Substitutions in a nanobody against an Achromobacter biotin/lipoyl-containing protein

Target sequence: MDIEVVMPAIGAGTTQGKILQWLKQSGDAVKAGDILAEIETDKAVIELEALDSGVLHRIHVPAGDTEVPVGDVIATLLSEGGAAAEAASPPPAPAAVPADAPAAH

Starting nanobody sequence: QVQLVESGGGLVQAEGSLRLSCLVSGDNFALYILGWYRQAPGKQREFVARITVRGKTSYADSVRGRFTISKDNSKKTLYLQMGSLQPEDTAVYYCRLYAYRSYWGQGTQVTVSS

Modelled complex:
């Protein structure tokens, strides 16, 4: 089953971003946590991680100068395959984790 | 800061029901892909249910028809309604939030006695 991945909100007030590059192509196998793309906003450059292991089914928005509204679909990941282990090692839940940004130790 | 706090776990007899909650602090709740995972002793963490930004739900085969995932954007809360519980559903249940990477809760223990 395809999961629609949207342009994420990186922090408060972010309304759009650009996809600087895709590090995977449509049809590529991916593992949970693999870096799929680099995204730039006025707040930061972040790495878009694969939600689950599976296949990057389709890229909806190519890399470039196009501003993409937060919430618009940018890719589709096919993640239903019965695979289990990719989420096995979350970081500990520290007292404070920044909004939408990883602050893992 | 985003924090995830699970609640609603506990001890229940087989065929019983529980509802898990995951309260999410922070702004962008409606823009997250949210899910529940579980880990039984000696096993790898496994997928239970997911709800997408647009509200599409998915379930593991082992829980389909028994569990229901839902969310309330105004309360910033993710739910898992668990029915017809069996001893093999015993596990620590984790909520998961995905934006550009995943955040995980600390987990809540669910124990189903026969």

The site spans the target's strands at M1 to V6 and I46 to A50, nearby loops carrying P8 to A12, L51, D52, V70 and G71, and part of its alanine- and proline-rich tail. All structures and outcomes here are computed, not measured. Numbering runs sequentially along each chain rather than following an antibody scheme. Each round alters the nanobody in the incumbent, the best design so far.

In the starting design, L31 in CDR1 rests against target V70. In CDR3, Y98 contacts target E49 and L51, hydrogen-bonding to the E49 backbone, and Y103 meets target V97. What does L31D+Y98H+Y103Q do to recognition?

Predicted recognition suffers greatly, and no reliable pose emerges. Three sizeable hydrophobic or aromatic side chains become more polar at once, which may cost packing, but none can be singled out.

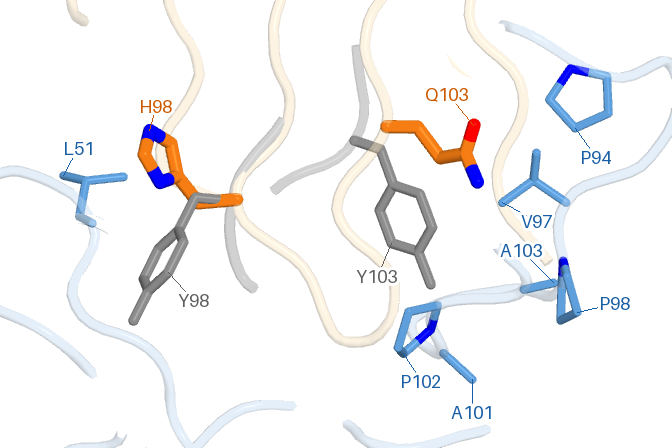
Y98H and Y103Q, overlaid on the earlier pose near target L51 and V97, with old side chains gray, new ones orange and target residues blue. Here and below, any dashes link polar atoms that lie close in one sampled model; only those that persist from model to model count as bonds in the text.

N28 in CDR1 lies against target A9, L31 against target V70, and K56 in CDR2 grazes target D2. Does N28D+L31Y+K56T weaken binding?

No, predicted binding looks about the same, so the incumbent stays. In a shifted pose, D28 adds a hydrogen bond to the target's G11 backbone and Y31 spreads across target A9, V70 and G71. T56 has no steady partner, and nanobody R96 stops packing against target L51, so gains and losses may cancel.

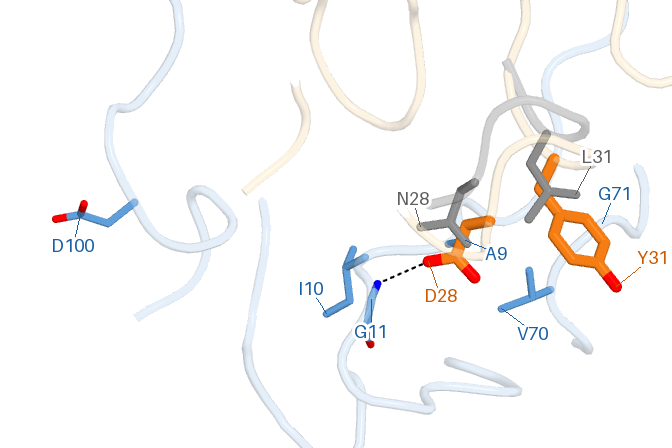
L31Y and N28D beside target A9, G11, V70 and G71.

R50 in CDR2 lies against target I3 and L51 and forms a salt bridge with target D52. Does the R50A variant hold on as well as before?

No, its predicted hold is far weaker, with no dependable pose. Alanine removes both reach and charge, and either could matter.

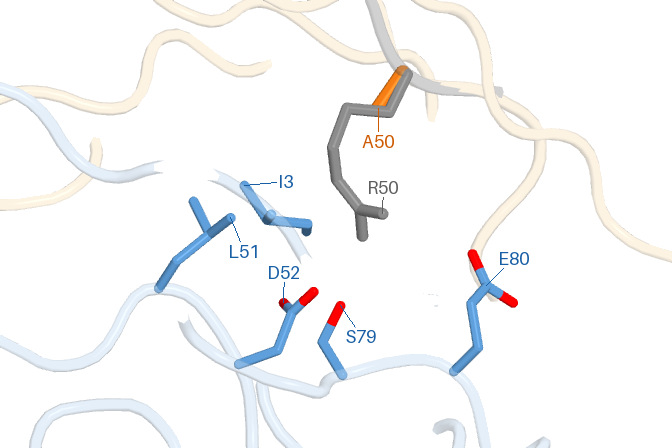
R50A, overlaid on the earlier pose near target I3, L51 and D52.

A99 in CDR3 only brushes target P8 and L48. Does A99D raise, lower or preserve binding?

It raises predicted binding and is carried forward. D99 touches the same residues just as lightly, so its own contacts do not explain the gain. The pose shifts, bringing the nanobody's framework F47 onto target M1 and easing R50 away from target L51.

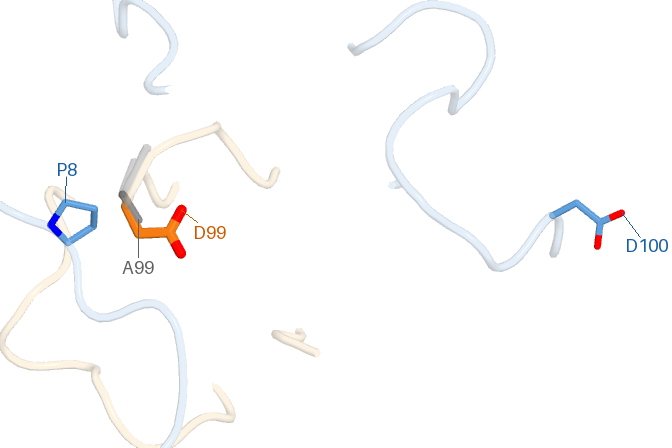
A99D near target P8.

Y59 in CDR2 skims target M1, while in CDR3, D99 skims target P8 and L48, and S102 target E49. Would Y59F+D99G+S102R give a better binder?

No, a far worse one is predicted, without a settled pose. Such light contacts explain little, though glycine might loosen CDR3 or arginine crowd it.

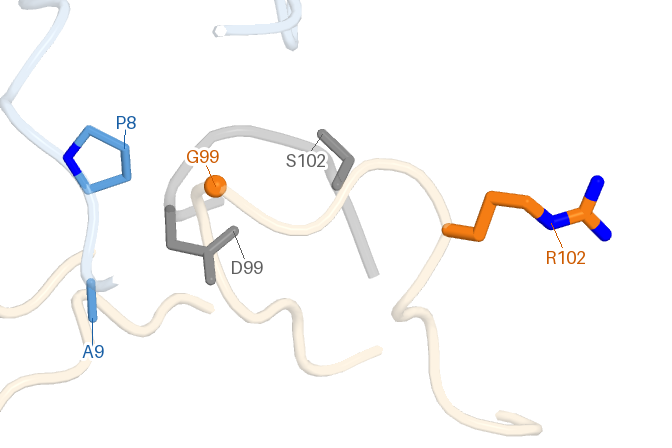
D99G and S102R, with target P8 and A9.

S58 in CDR2 sits in slight contact with target M1. How does S58W affect recognition?

Predicted recognition falls sharply, and the complex has no trustworthy arrangement. There is probably too little room for tryptophan beside the target's N-terminus.

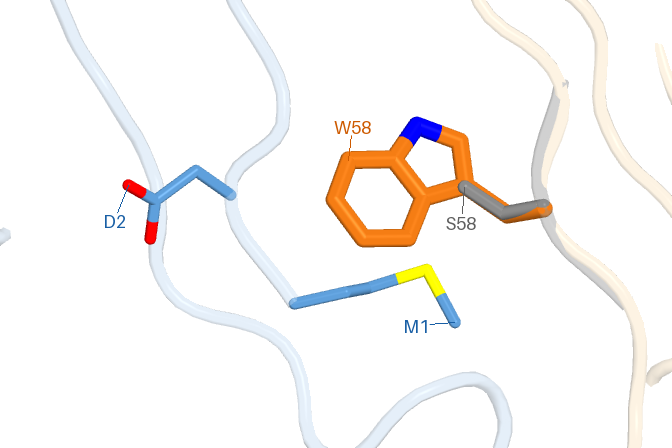
S58W, overlaid on the earlier pose near target M1 and D2.

I33 in CDR1 meets target L51. Y100 in CDR3 covers target P8, I46 and L48 and pairs backbones with target E49, which S102 grazes. Does I33G+Y100Q+S102L weaken binding?

Yes, severely in the prediction, which finds no reliable pose. Stripping hydrophobic surface from two contact patches is a plausible cause.

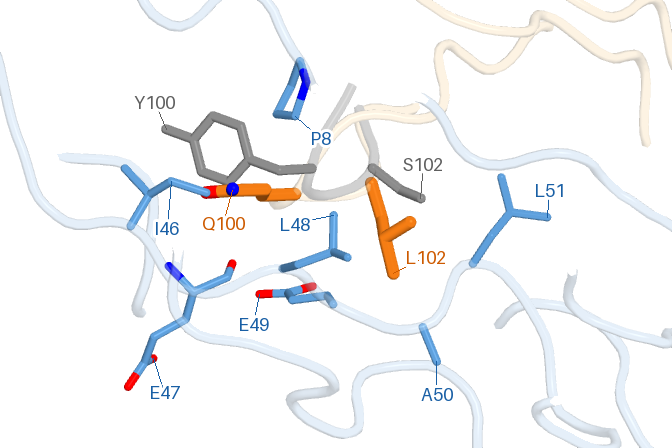
Y100Q and S102L, overlaid on the earlier pose near target P8 and I46 to L51.

R50 and CDR3's R96 both form salt bridges with target D52. R50 also meets target I3, R96 packs and hydrogen-bonds at target L51, and Y98 engages target E49 and L51. Does R50S+R96L+Y98H hold on as well as the incumbent?

No, it is predicted to hold far less well and lacks a convincing pose. Given R50A, shortening position 50 could suffice, so this says little about the other two substitutions.

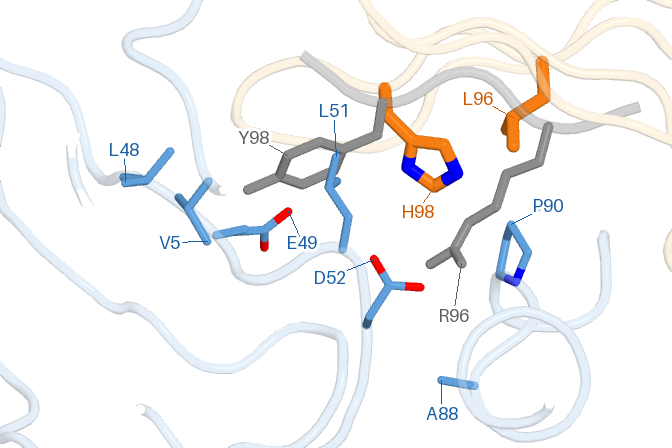
Y98H and R96L near target E49, L51 and D52.

S58 brushes target M1, R96 engages target L51 and D52, and Y103 now has no steady partner. Is binding raised, lowered or preserved by S58D+R96E+Y103W?

Predicted binding rises, and all three substitutions are kept. The pose shifts: D58 settles against target M1 as nanobody F47 leaves it, R50 regains target L51, and W103 skims target A96 and P98. E96 gives up the salt bridge and hydrogen bond and only grazes target L51, so those bonds appear dispensable here. No single substitution can take the credit.

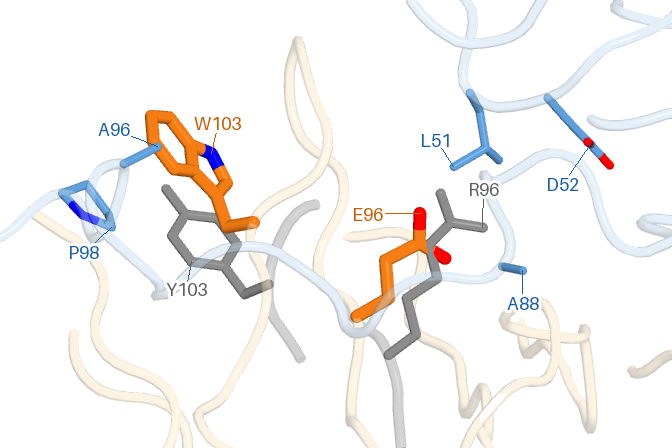
R96E and Y103W, with target L51, D52, A96 and P98.

T52 in CDR2 grazes target M1, Y98 still engages target E49 and L51, and W103 skims target A96 and P98. Would T52V+Y98I+W103I make a better binder?

No, the predicted binder is much worse, with no clear pose. Y98 has the most contact to lose, and isoleucine may be a poor stand-in for its flat ring, though the cause is not isolated.

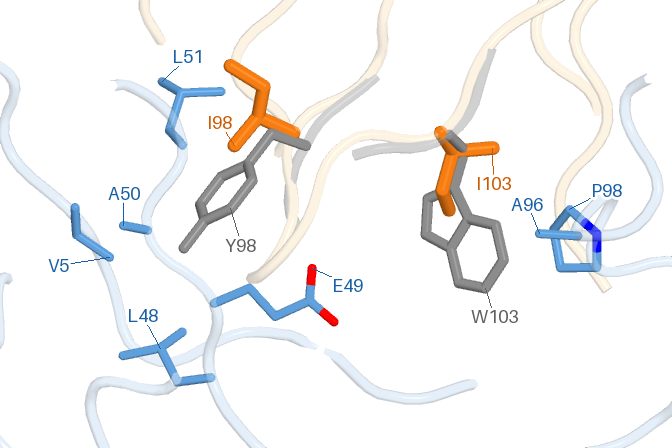
Y98I and W103I, overlaid on the earlier pose near target E49, L51, A96 and P98.

R50 contacts target I3, L51 and D52, Y98 contacts target E49 and L51, and D99 brushes target P8, A9 and L48. What happens to recognition with R50V+Y98M+D99Y?

Predicted recognition drops steeply, leaving no credible pose. The variant shortens position 50 and removes both Y98 and the earlier helpful aspartate, so several explanations fit.

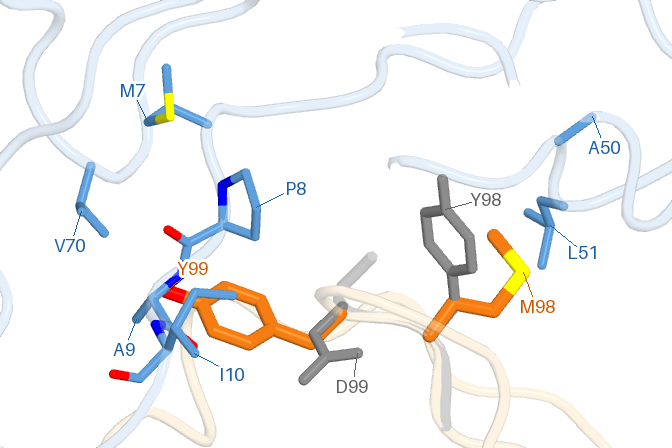
Y98M and D99Y, overlaid on the earlier pose near target P8, A9 and L51.

Y100 covers target P8, I46 and L48, its neighbor R101 rests against target E49, and W103 skims the target's tail. Does Y100A+R101S+W103F weaken binding?

Yes, predicted binding is weaker. In a shifted pose, A100 keeps the backbone bond to target E49 and contact with target P8, but loses target I46 and L48. S101 still meets target E49, F103 has no steady partner, and D99 gains packing at target P8 and a hydrogen bond to the target's A9 backbone. Backbone pairing thus survives without the tyrosine, whose lost hydrophobic cover may account for the decline.

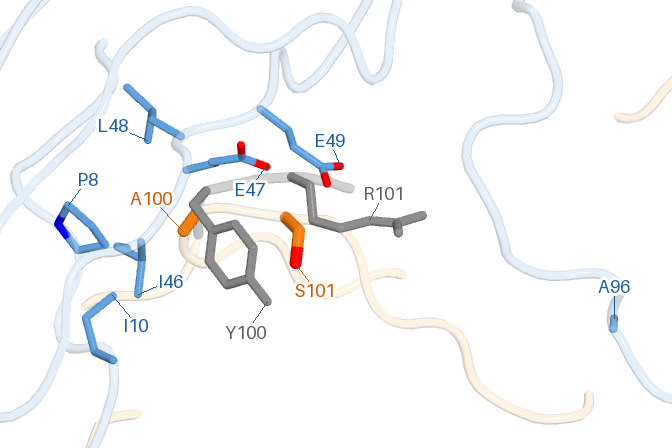
Y100A and R101S near target P8, I46, L48 and E49.

In CDR2, R54 packs against target E4 and forms a salt bridge with it, while T57 has no steady partner. E96 grazes target L51. Does R54K+T57L+E96H hold on as well as before?

Yes, and it is predicted to hold better, becoming the incumbent. With a shift in pose, K54 hydrogen-bonds to the target's G71 backbone, H96 packs against target L51, and nanobody F47 returns to target M1. L57 makes no steady contact. Removing a negative charge near target D52 may also help, but the contributions cannot be separated.

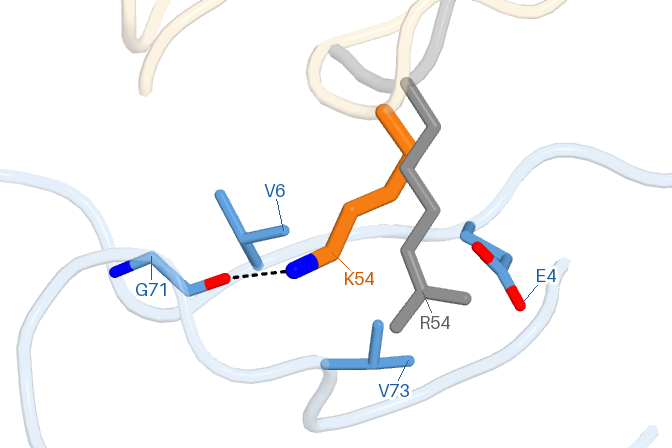
R54K near target E4 and G71.

N28 now rests against target A9 and hydrogen-bonds to the target's G11 backbone. Does N28G raise, lower or preserve binding?

It lowers predicted binding. G28 has no steady contact, and nanobody Y100 loses target I10. The asparagine side chain probably helps anchor this target loop.

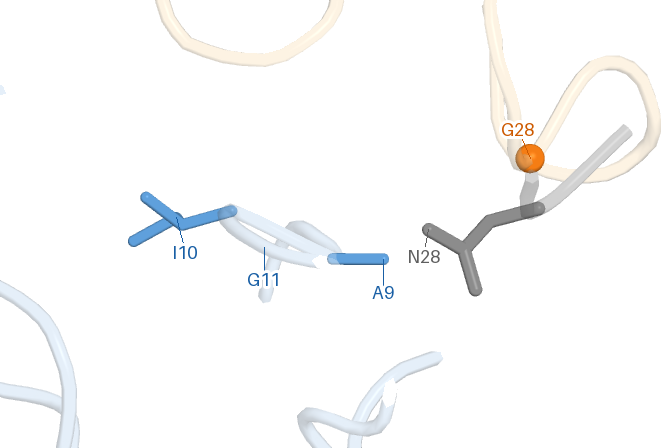
N28G beside target A9, I10 and G11.

I33 meets target L51, while K54 and K56 hydrogen-bond to the backbone at target G71 and D2, respectively. Would I33T+K54R+K56R give a better binder?

No, a much worse one is predicted. R56 keeps its bond, and R54 trades target G71 for the E4 salt bridge and contact with V73. Nanobody L31 gains target A9, but T33 only grazes target L51, and Y100 loses target I10. Poorer hydrophobic packing may outweigh the restored charge pair.

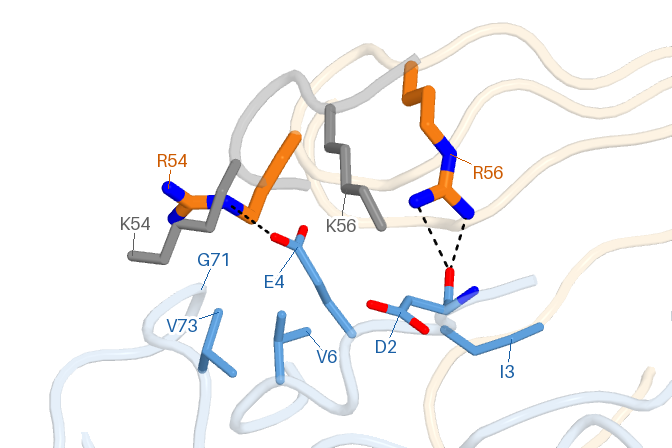
K54R and K56R near target D2, E4, G71 and V73.

In the incumbent, R50 packs against target I3 without a steady salt bridge. What effect does R50K have on recognition?

Predicted recognition suffers, even though K50 keeps target I3 and forms a salt bridge with target D52. Elsewhere, nanobody L31, F47 and K56 lose their respective packing or bonding with target V70, M1 and D2. Together with R50A, this suggests that arginine's size and shape matter beyond its charge.

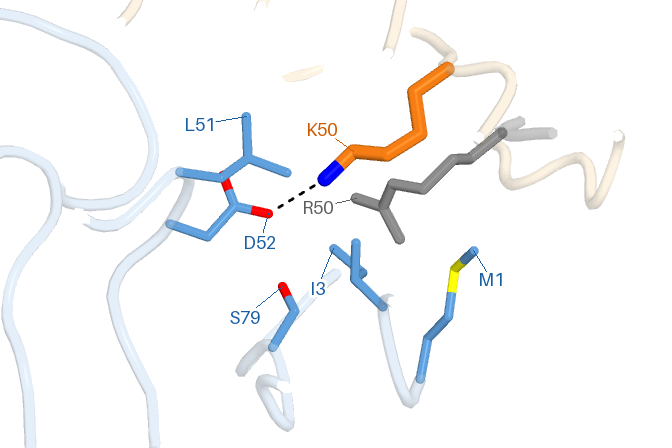
R50K near target I3 and D52.

R101 lies against target E49. Does R101Y weaken binding?

Yes, predicted binding weakens greatly, and no dependable pose remains. Serine here retained a pose in an earlier combination, so a poorly fitting ring seems likelier than lost charge alone.

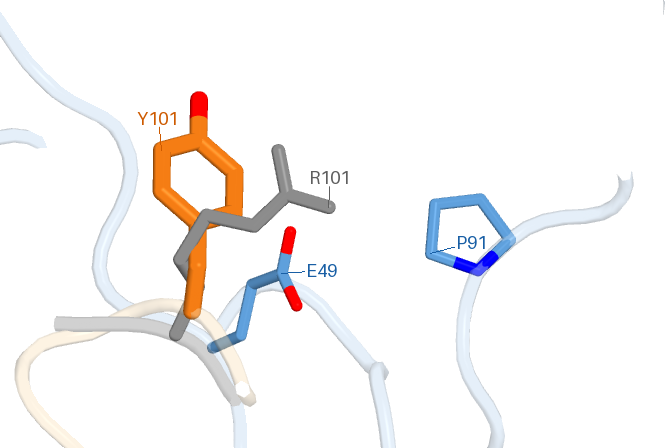
R101Y, overlaid on the earlier pose near target E49 and P91.

N28 engages target A9 and G11, I33 meets target L51, and D58 rests against target M1. Does N28F+I33S+D58S hold on as well as the incumbent?

No, its predicted hold is far weaker. The pose shifts, and F28 covers target A9, G11 and A12 without the hydrogen bond. S33 and S58 only graze their partners. Nanobody L31 gains target A9, but F47 loses target M1 and Y100 loses target I10. As with threonine, a small polar residue at position 33 accompanies a large decline, though neither is tested alone.

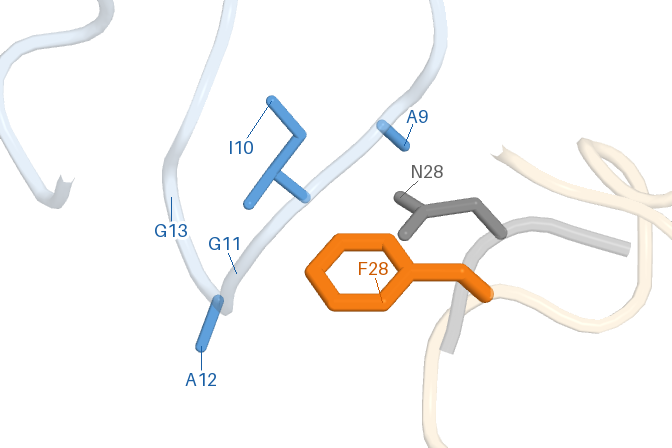
N28F beside target A9, G11 and A12.

The best design is therefore the one from the R54K+T57L+E96H round, which also carries S58D, A99D and Y103W. Its interface is confidently modelled, and its predicted binding is far better than that of the start.

Final nanobody sequence: QVQLVESGGGLVQAEGSLRLSCLVSGDNFALYILGWYRQAPGKQREFVARITVKGKLDYADSVRGRFTISKDNSKKTLYLQMGSLQPEDTAVYYCHLYDYRSWWGQGTQVTVSS

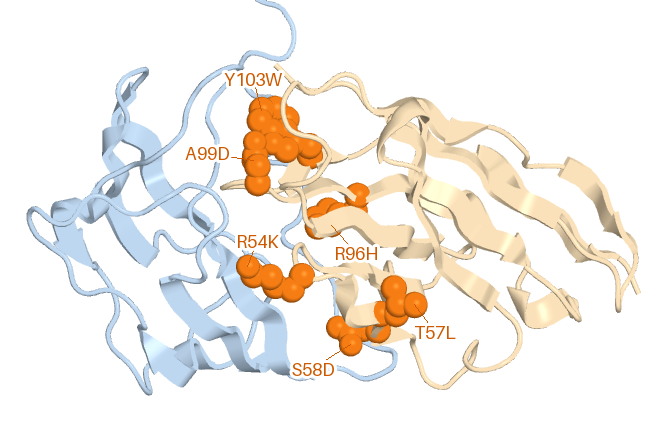
The final complex, with the target pale blue, the nanobody pale orange and side chains that differ from the start as orange spheres.

The predictions favor a CDR3 that pairs with the backbone at target E49, with Y100 covering target P8, I10, I46 and L48, and Y98 spanning target E49 and L51. Nanobody I33 and H96 complete the packing around target L51. The evidence for Y98, Y100 and I33 comes only from combined substitutions. Single substitutions support arginine at nanobody position 50 against target I3, aspartate at 99, arginine over tyrosine at 101, and a side chain at 28, preferably one that can hydrogen-bond to the target's G11 backbone. The lysines at 54 and 56 suit the target's backbone at G71 and D2.

The predictions disfavor bulky rings at nanobody positions 58 and 101, shortening R50, and trading away hydrophobic packing. They also caution against chasing salt bridges to target D52 or E4, since variants that regain them still fare worse.